Mutations in a minibinder against CutA1

The target is the CutA1 divalent ion tolerance protein from Thermodesulfobacteriota.

Target sequence: MDVIIFYVTCGSEAEAQKIAKALLEERLIACANLYPAIKSLYWWEGKIQEDHEVVLIMKTRKDLAPKVTTRVKELHSYECPCILTFSVKEGYEPFIDWIKKETGG

Starting binder sequence: SELERRVERIIAELAELAAQELFRREQEGETITRSDMTREVDRLAALNPGYQEIFRNDIALRAQIGRRTTRRAHVRLRELIAAQ

Folding the sequences together gives this model.
């Protein structure tokens, strides 16, 4: 399968929107979904922190993954941001074709 | 250069202001998180005319400077907490 899903966490909705819009304008992603209010629990400075974050989900061509990763890192406020990908095993073919079309594939 | 000196002064100013405000919130009982630091730096940057003038149209540069400012604010916050 030649499409991929990005999972990125951001410190605010404004940050997630900024990243999503930049990547859309650059045609590096076809679409983005934002979960604007999640509870995060994570290790930081030897303690478990509870935090409020935003999840940014992005859909794009698999071969664009390195460029998307680099660009998200450049635009992200965190020094070590969560940038993960999930392979798409199968999907609704017209939607997959749309992703490829909007990202120049 | 003059631009580099202006940038460093803005970073130092914003980091100190952010750390002081986050310290006040911590003293009032809040647990200050990584995202709290980012949001406070972003808020102060939006209110700083010099920051807006220098970084208005370069979102990657703003993110880079924001990361530097947040790192410095974090170190300063830990210093303030340790000193009480």
């Amino acid at each position: 399968m030649d499409v991929i899903i990005f999972y990125v966490t951001c410190g605010s909705e404004a940050e997630a929107q900024k990243i999503a819009k930049a990547l859309l304008e650059e045609r590096l992603i076809a679409c983005a979904n934002l979960y604007p209010a999640i509870k995060s629990l994570y290790w930081w400075e030897g303690k478990i922190q509870e935090d409020h974050e935003v999840v940014l989900i992005m859909k794009t061509r698999k071969d664009l993954a390195p460029k998307v990763t680099t660009r998200v890192k450049e635009l992200h406020s965190y020094e070590c941001p969560c940038i993960l990908t999930f392979s798409v095993k199968e999907g609704y073919e017209p939607f997959i074709d749309w992703i490829k079309k909007e990202t120049g594939g | 250069s003059e631009l580099e000196r202006r940038v460093e002064r803005i970073i130092a100013e914003l980091a100190e202001l952010a750390a002081q405000e986050l310290f006040r919130r911590e003293q009032e009982g809040e647990t200050i998180t990584r995202s709290d630091m980012t949001r406070e730096v972003d808020r102060l940057a939006a209110l700083n005319p010099g920051y807006q003038e220098i970084f208005r149209n370069d979102i990657a540069l703003r993110a880079q400077i924001g990361r530097r400012t947040t790192r410095r604010a974090h170190v300063r916050l830990r210093e303030l907490i340790a000193a009480q």

All structures and binding outcomes described here come from calculation, not from experiment.

Trial 1. The starting design is the current lead, and the first mutation is A60R, in binder helix 4. Ala60 only grazes the target's Arg71, Glu74 and Leu75. The variant underperforms in silico, and its position on the target cannot be predicted reliably. Although arginine could in principle pair with Glu74, it probably brings too much bulk and puts a positive charge near the target's Arg71.

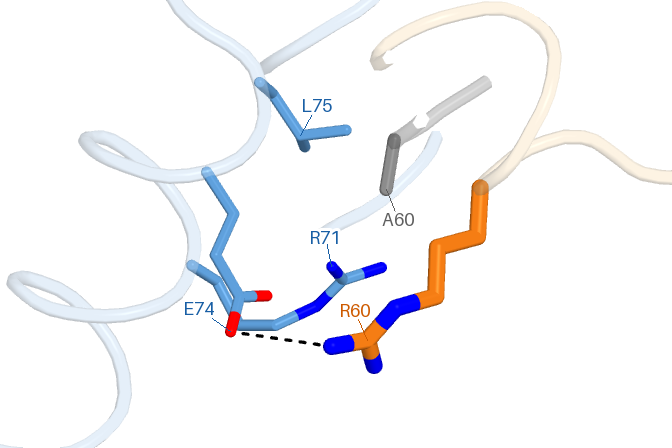
A60R near target Arg71, Glu74 and Leu75, with the old side chain in gray, the new one in orange and target residues in blue. Each close-up shows one of several predicted models, with close polar atoms joined by dashes; some don't hold up in repeat predictions, and the text doesn't count them.

Trial 2. T38Y places an aromatic ring in binder helix 2, where Thr38 rests against Ser77 in a target loop. The calculation disfavors the mutation and yields no dependable model of the complex. A plausible reading is that the helix lies close to the loop here, leaving room for threonine but not for tyrosine.

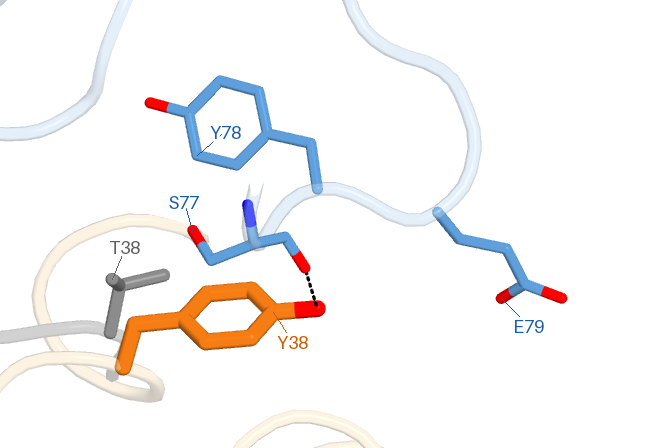
T38Y beside target Ser77, Tyr78 and Glu79.

Trial 3. T33Y alters the binder loop just before helix 2, where Thr33 lies against the target's Asp51 and hydrogen-bonds to it. This variant underperforms the current lead in silico, with no well-defined binding mode. Tyrosine keeps a hydroxyl group but holds it much farther from the backbone, so it is unlikely to reproduce the short reach from threonine to the carboxylate.

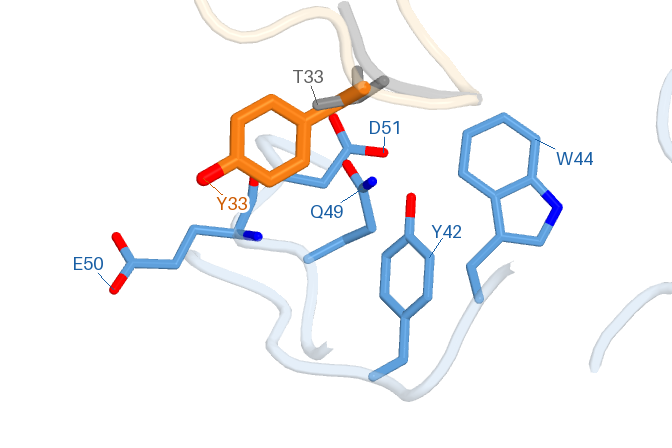
T33Y overlaid on the earlier design's pose, with target Tyr42, Trp44, Gln49, Glu50 and Asp51.

Trial 4. A63V enlarges Ala63 of binder helix 4, whose methyl group sits against the target's Leu75. The mutation is strongly disfavored by the calculation, and the binder can no longer be placed with confidence. Valine might seem a natural partner for leucine, but its branched side chain may hold the two helices apart. It is also a poorer helix former than alanine.

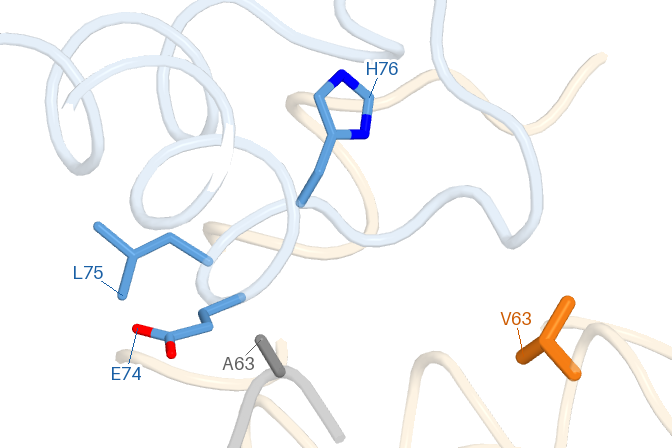
A63V overlaid on the earlier design's pose, with target Glu74, Leu75 and His76.

Trial 5. A63S adds only a hydroxyl group to the same binder alanine, at its contact with target Leu75. In silico, the variant underperforms, and its docking is uncertain. Burying a polar group against leucine is probably costly, and serine too is less suited to a helix. Together, the two substitutions suggest that this position needs a small, nonpolar, helix-forming residue.

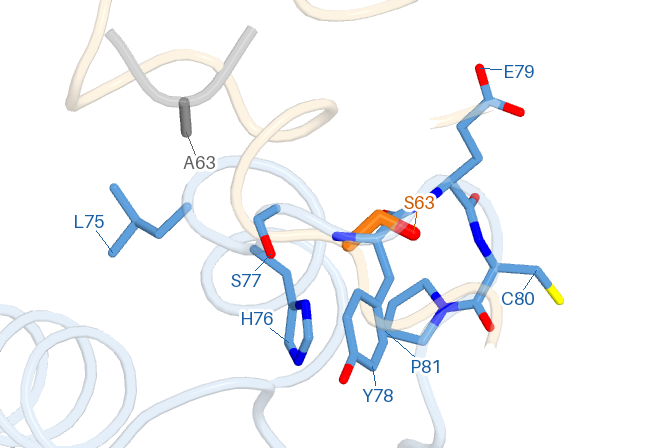
A63S overlaid on the earlier design's pose, with the target segment from Leu75 to Pro81.

Trial 6. R34N shortens and neutralizes Arg34 in binder helix 2. The arginine lies along the target's Trp44 and Tyr78 and forms a salt bridge with its Glu53. The calculation disfavors the change, and no trustworthy arrangement of the two chains emerges. Asparagine cannot make the salt bridge and is probably too short to cover the rings, but this trial cannot separate the two effects.

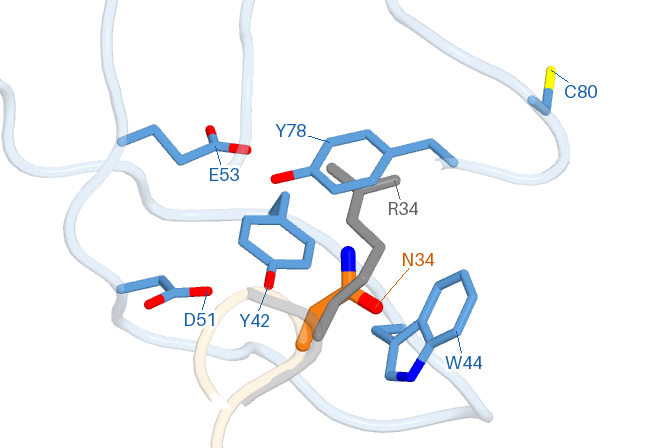
R34N among target Tyr42, Trp44, Asp51, Glu53, Tyr78 and Cys80.

Trial 7. M37I replaces Met37 of binder helix 2, which leans on the target's Trp44. The variant underperforms by a wide margin in silico and gives no reliable complex to inspect. The two side chains are similar in size and both hydrophobic, so shape is the likely cause: methionine can bend around a ring, whereas isoleucine carries its bulk near the backbone.

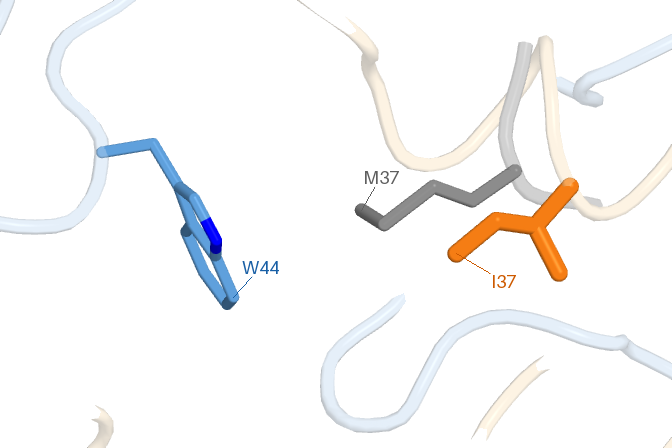
M37I beside target Trp44.

Trial 8. M37T puts a smaller, more polar residue at the same contact between binder Met37 and target Trp44. The calculation rates it about level with the current lead, and it is not kept. Thr37 has no lasting contact with the target. Binder Ser35 trades its packing against target Gly11 for a hydrogen bond to Tyr78, and binder His74 settles against target Glu45. The methionine contact thus appears dispensable. Since threonine also branches near the backbone, isoleucine's difficulty may be branching combined with greater size.

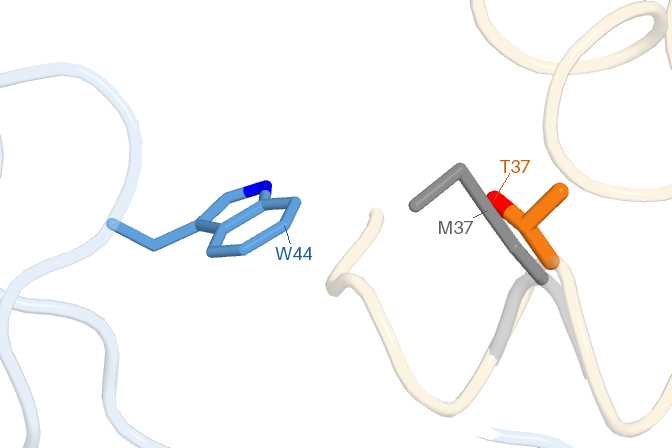
M37T beside target Trp44.

Trial 9. R34Y substitutes a ring for the binder arginine that contacts target Trp44, Tyr78 and Glu53. Performance in silico is essentially unchanged, so the current lead stands. Tyr34 still packs against both aromatic residues and, in place of the salt bridge, hydrogen-bonds to the backbone of target Glu79. Binder Ser35 again exchanges target Gly11 for Tyr78. Set beside R34N, this suggests that a long reach matters more here than a positive charge.

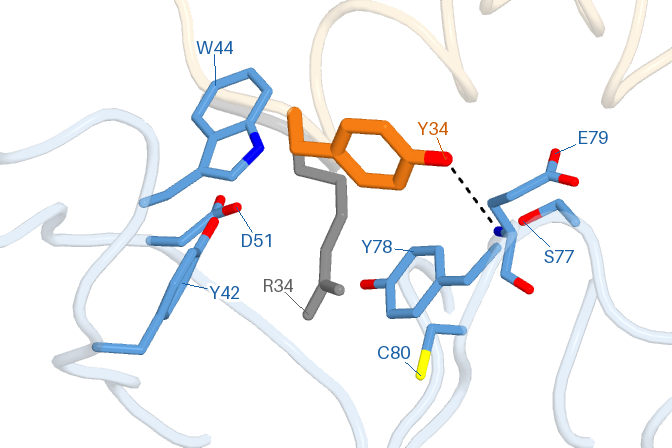
R34Y among target residues including Trp44, Tyr78 and Glu79.

Trial 10. H74K changes His74 in binder helix 4, which touches the target's Trp44 and hydrogen-bonds to its Glu45. The mutation is neither favored nor disfavored by the calculation and is set aside. Lys74 makes a salt bridge with Glu45 but leaves Trp44. Binder Arg39 gains a hydrogen bond to the backbone of target His52, while binder Arg67 loses contact with target Lys73 and Tyr78. The gains and losses may simply cancel.

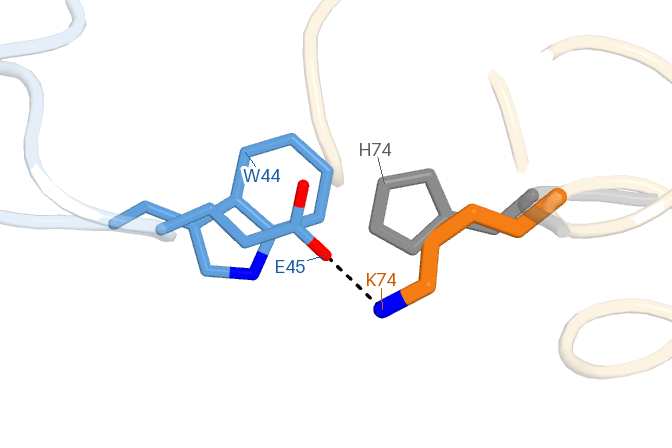
H74K beside target Trp44 and Glu45.

Trial 11. R67A trims Arg67 of binder helix 4 to a methyl side chain. The arginine hydrogen-bonds to the target backbone at Lys73, Glu74 and His76 and lies across Ser77, Tyr78 and Glu79. The variant far outperforms the starting design in silico and becomes the current lead. Ala67 fits against target Leu75 and His76, while binder Thr38 gains packing with target Gly11 and Glu15 and a hydrogen bond to Ser77. Binder Ile59, Arg71 and His74 give up contacts with target Leu75, Glu79 and Trp44, respectively. For all its interactions, the arginine probably acts as a wedge, and removing it lets the helices seat more closely.

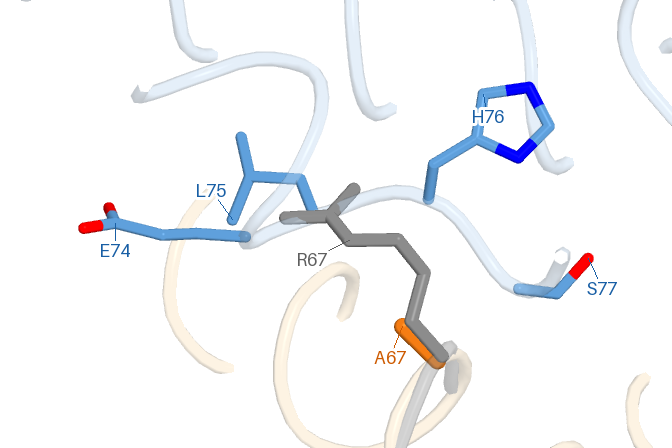
R67A with target Glu74, Leu75, His76 and Ser77, the earlier binder overlaid on the variant's pose.

Trial 12. F55E, made with R67A in place, puts an acid in binder helix 3, where Phe55 has no consistent contact with the target. The calculation favors the mutation, and it joins the current lead. Glu55 has no regular partner on the target either, so the contacts do not explain the gain. A longer-range electrostatic effect is one possibility.

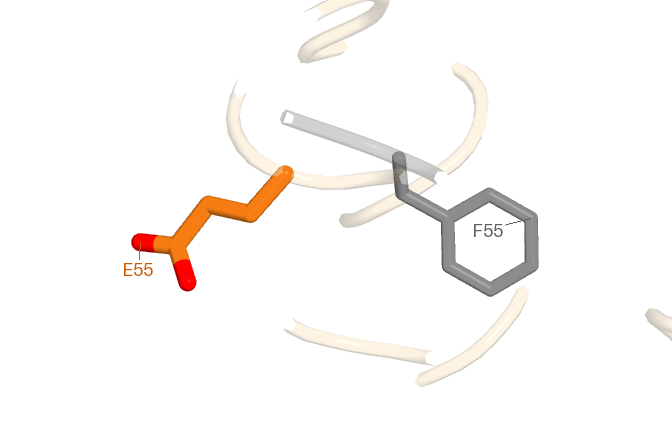
F55E, with no target residue near enough to be drawn.

Trial 13. R34H returns to binder Arg34, which in the current lead lies against target Trp44 and Tyr78 and hydrogen-bonds to the backbone of Cys80. The histidine variant underperforms in silico. His34 keeps both aromatic contacts but lacks the hydrogen bond. Touching the rings therefore seems insufficient: arginine and tyrosine also reach a polar partner, which the shorter histidine and asparagine may be unable to do.

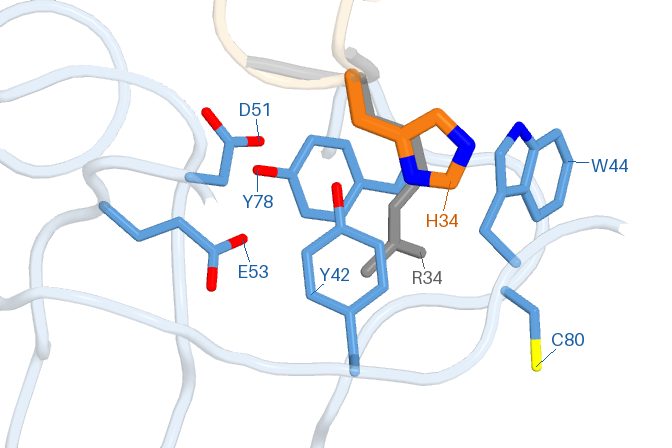
R34H among target residues including Trp44, Tyr78 and Cys80.

Trial 14. Y51E puts an acid in binder helix 3, where Tyr51 makes only glancing contact with the target's Lys18. The calculation strongly disfavors it and leaves the binding mode unresolved. So slight a contact cannot readily account for the loss. The ring may instead support the binder's own fold, a role that glutamate would fill poorly.

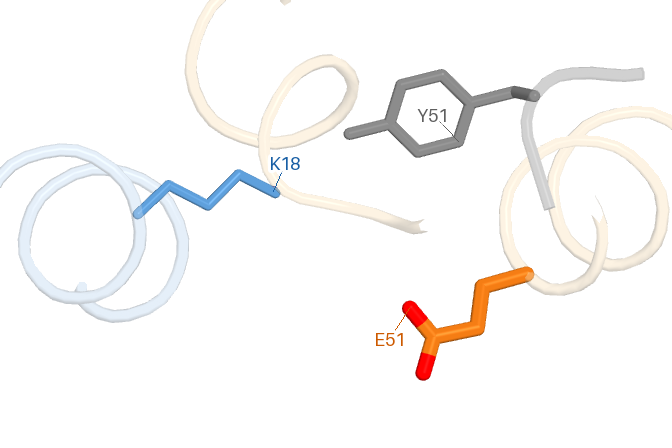
Y51E overlaid on the earlier design's pose, with target Lys18.

Trial 15. R62A removes a positive charge from binder helix 4, where Arg62 just brushes the target's Lys18. The variant outperforms the current lead in silico and takes its place. Ala62 has equally little contact with Lys18, but binder Glu55 now forms a salt bridge with that lysine. The arginine may have repelled Lys18 or competed for Glu55. Because R62A is tested only with F55E present, its benefit may depend on that mutation.

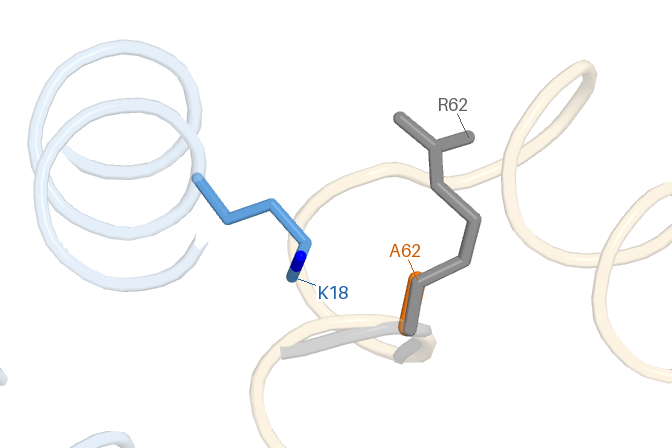
R62A near target Lys18.

Trial 16. S35R lengthens Ser35 in binder helix 2. The serine sits against target Gly11, hydrogen-bonds to target Asp51 through both backbone and side chain, and also bonds to the backbone of His52. This mutation is disfavored by the calculation. Arg35 retains the Gly11 and His52 contacts but merely rests against Asp51. The lost hydrogen bonds are the likely cost, and an opposite charge nearby does not appear to replace them.

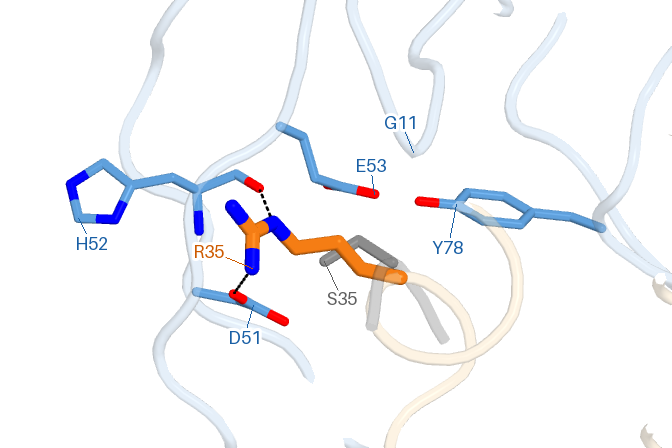
S35R among target Gly11, Asp51, His52, Glu53 and Tyr78.

Trial 17. T33D introduces a carboxylate at binder Thr33, which now packs against target Gln49 and Asp51 and still hydrogen-bonds to the latter. In silico, the variant underperforms severely. Asp33 loses these partners and only skims target Gly11 and Ser12. Binder Arg34 leaves target Trp44, binder Arg71 loses its bond to the backbone of target Tyr78, and binder Asp36 is no longer close to target Asp51. Repulsion between the new acid and Asp51 probably displaces this part of the binder. Like tyrosine, aspartate seems unable to supply threonine's well-placed hydrogen bond.

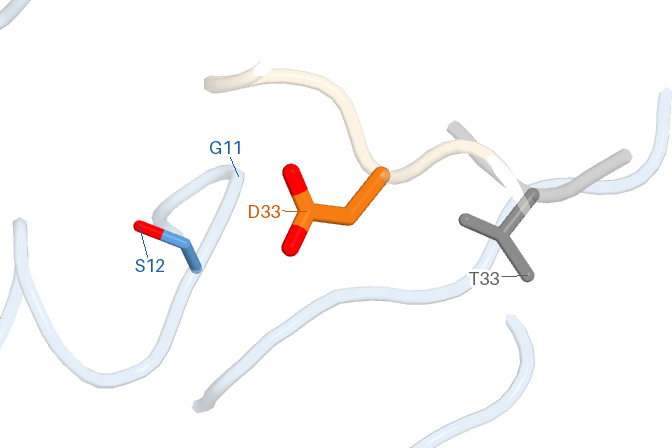
T33D with target Gly11 and Ser12, the earlier binder overlaid on the variant's pose.

Trial 18. D42L makes a nonpolar substitution in binder helix 2, where Asp42 hydrogen-bonds to the target's Ser12. The calculation finds little difference, and the current lead keeps its aspartate. Leu42 lies against target Ala14 and Glu15, and binder Glu55 adds packing with target Lys18. The new packing seems to be worth about as much as the hydrogen bond it replaces.

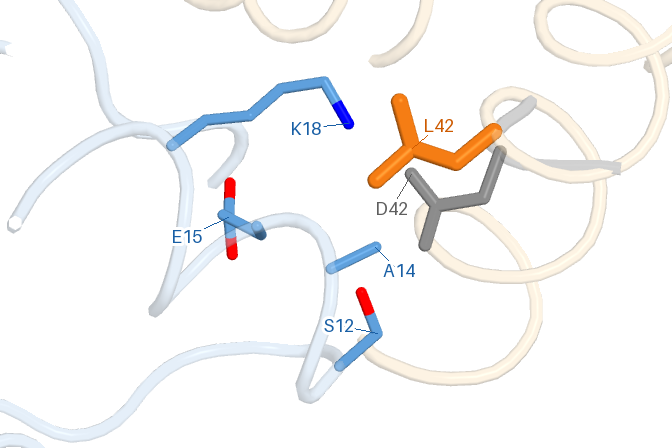
D42L near target Ser12, Ala14, Glu15 and Lys18.

Trial 19. R71Y replaces Arg71 of binder helix 4, which hydrogen-bonds to the target backbone at Lys73, His76 and Tyr78 while lying near the positive charge of Lys73. The variant roughly matches the current lead in silico and is not adopted. Tyr71 rests against target Glu79 instead. Relief of the repulsion, together with this packing, may offset the lost hydrogen bonds.

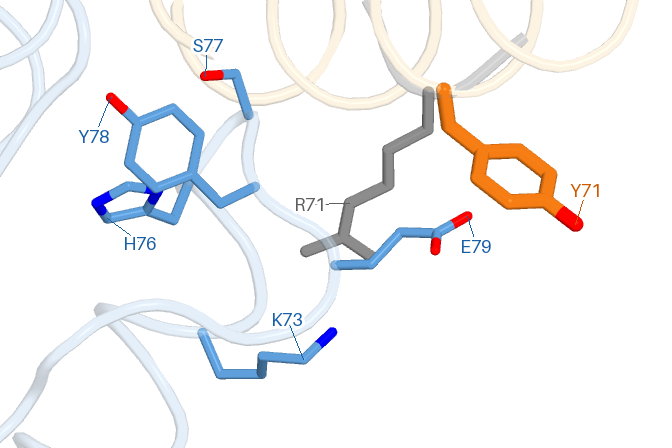
R71Y near target Lys73, His76, Ser77, Tyr78 and Glu79.

The best design of the series is the lead from trial 15, which carries R67A, F55E and R62A. It far outperforms the starting design in silico, and its interface is predicted with confidence.

Final binder sequence: SELERRVERIIAELAELAAQELFRREQEGETITRSDMTREVDRLAALNPGYQEIERNDIALAAQIGARTTRRAHVRLRELIAAQ

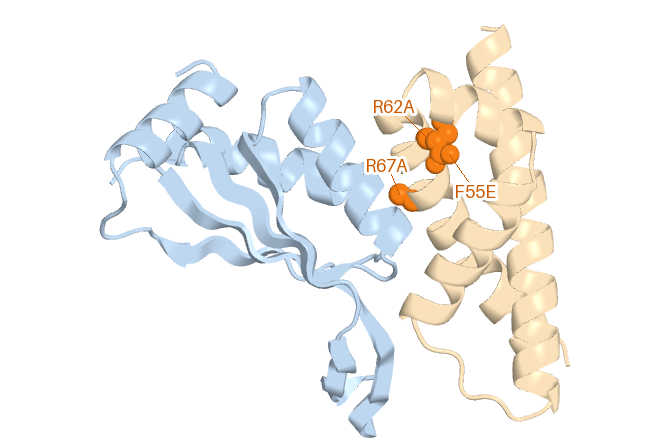
The final complex, with the target in pale blue, the binder in pale orange and the side chains from F55E, R62A and R67A as orange spheres.

Against this target, the predictions favor short hydrogen-bonding residues facing the strand that holds Asp51 and His52. Binder Thr33 and Ser35 fill this role, and compact Thr38 does similar work at target Ser77. Binder position 34 appears to need a long side chain with a polar tip across target Trp44 and Tyr78. Arginine serves, and tyrosine does about as well in the starting design.

Along helix 4, the predictions favor alanine at binder positions 63 and 67, close against target Leu75. Binder Ile59 extends the packing to target Lys18, Lys21 and Ala22, and binder Thr70 meets target Ser77, though neither is varied here. Around target Lys18, the preferred combination is glutamate at binder position 55 and alanine at 62, with Tyr51 retained. Binder positions 37, 42, 71 and 74 each accept a quite different residue in the design where it is tried, without a clear predicted gain.

The changes to avoid, according to the calculation, are added bulk at binder positions 33, 35, 38, 60 and 63, an acid at 33 or 51, a shorter residue at 34, isoleucine at 37 and serine at 63. Overall, the predictions favor small side chains that let the binder lie close to CutA1, even at the cost of a long side chain with extensive contacts of its own.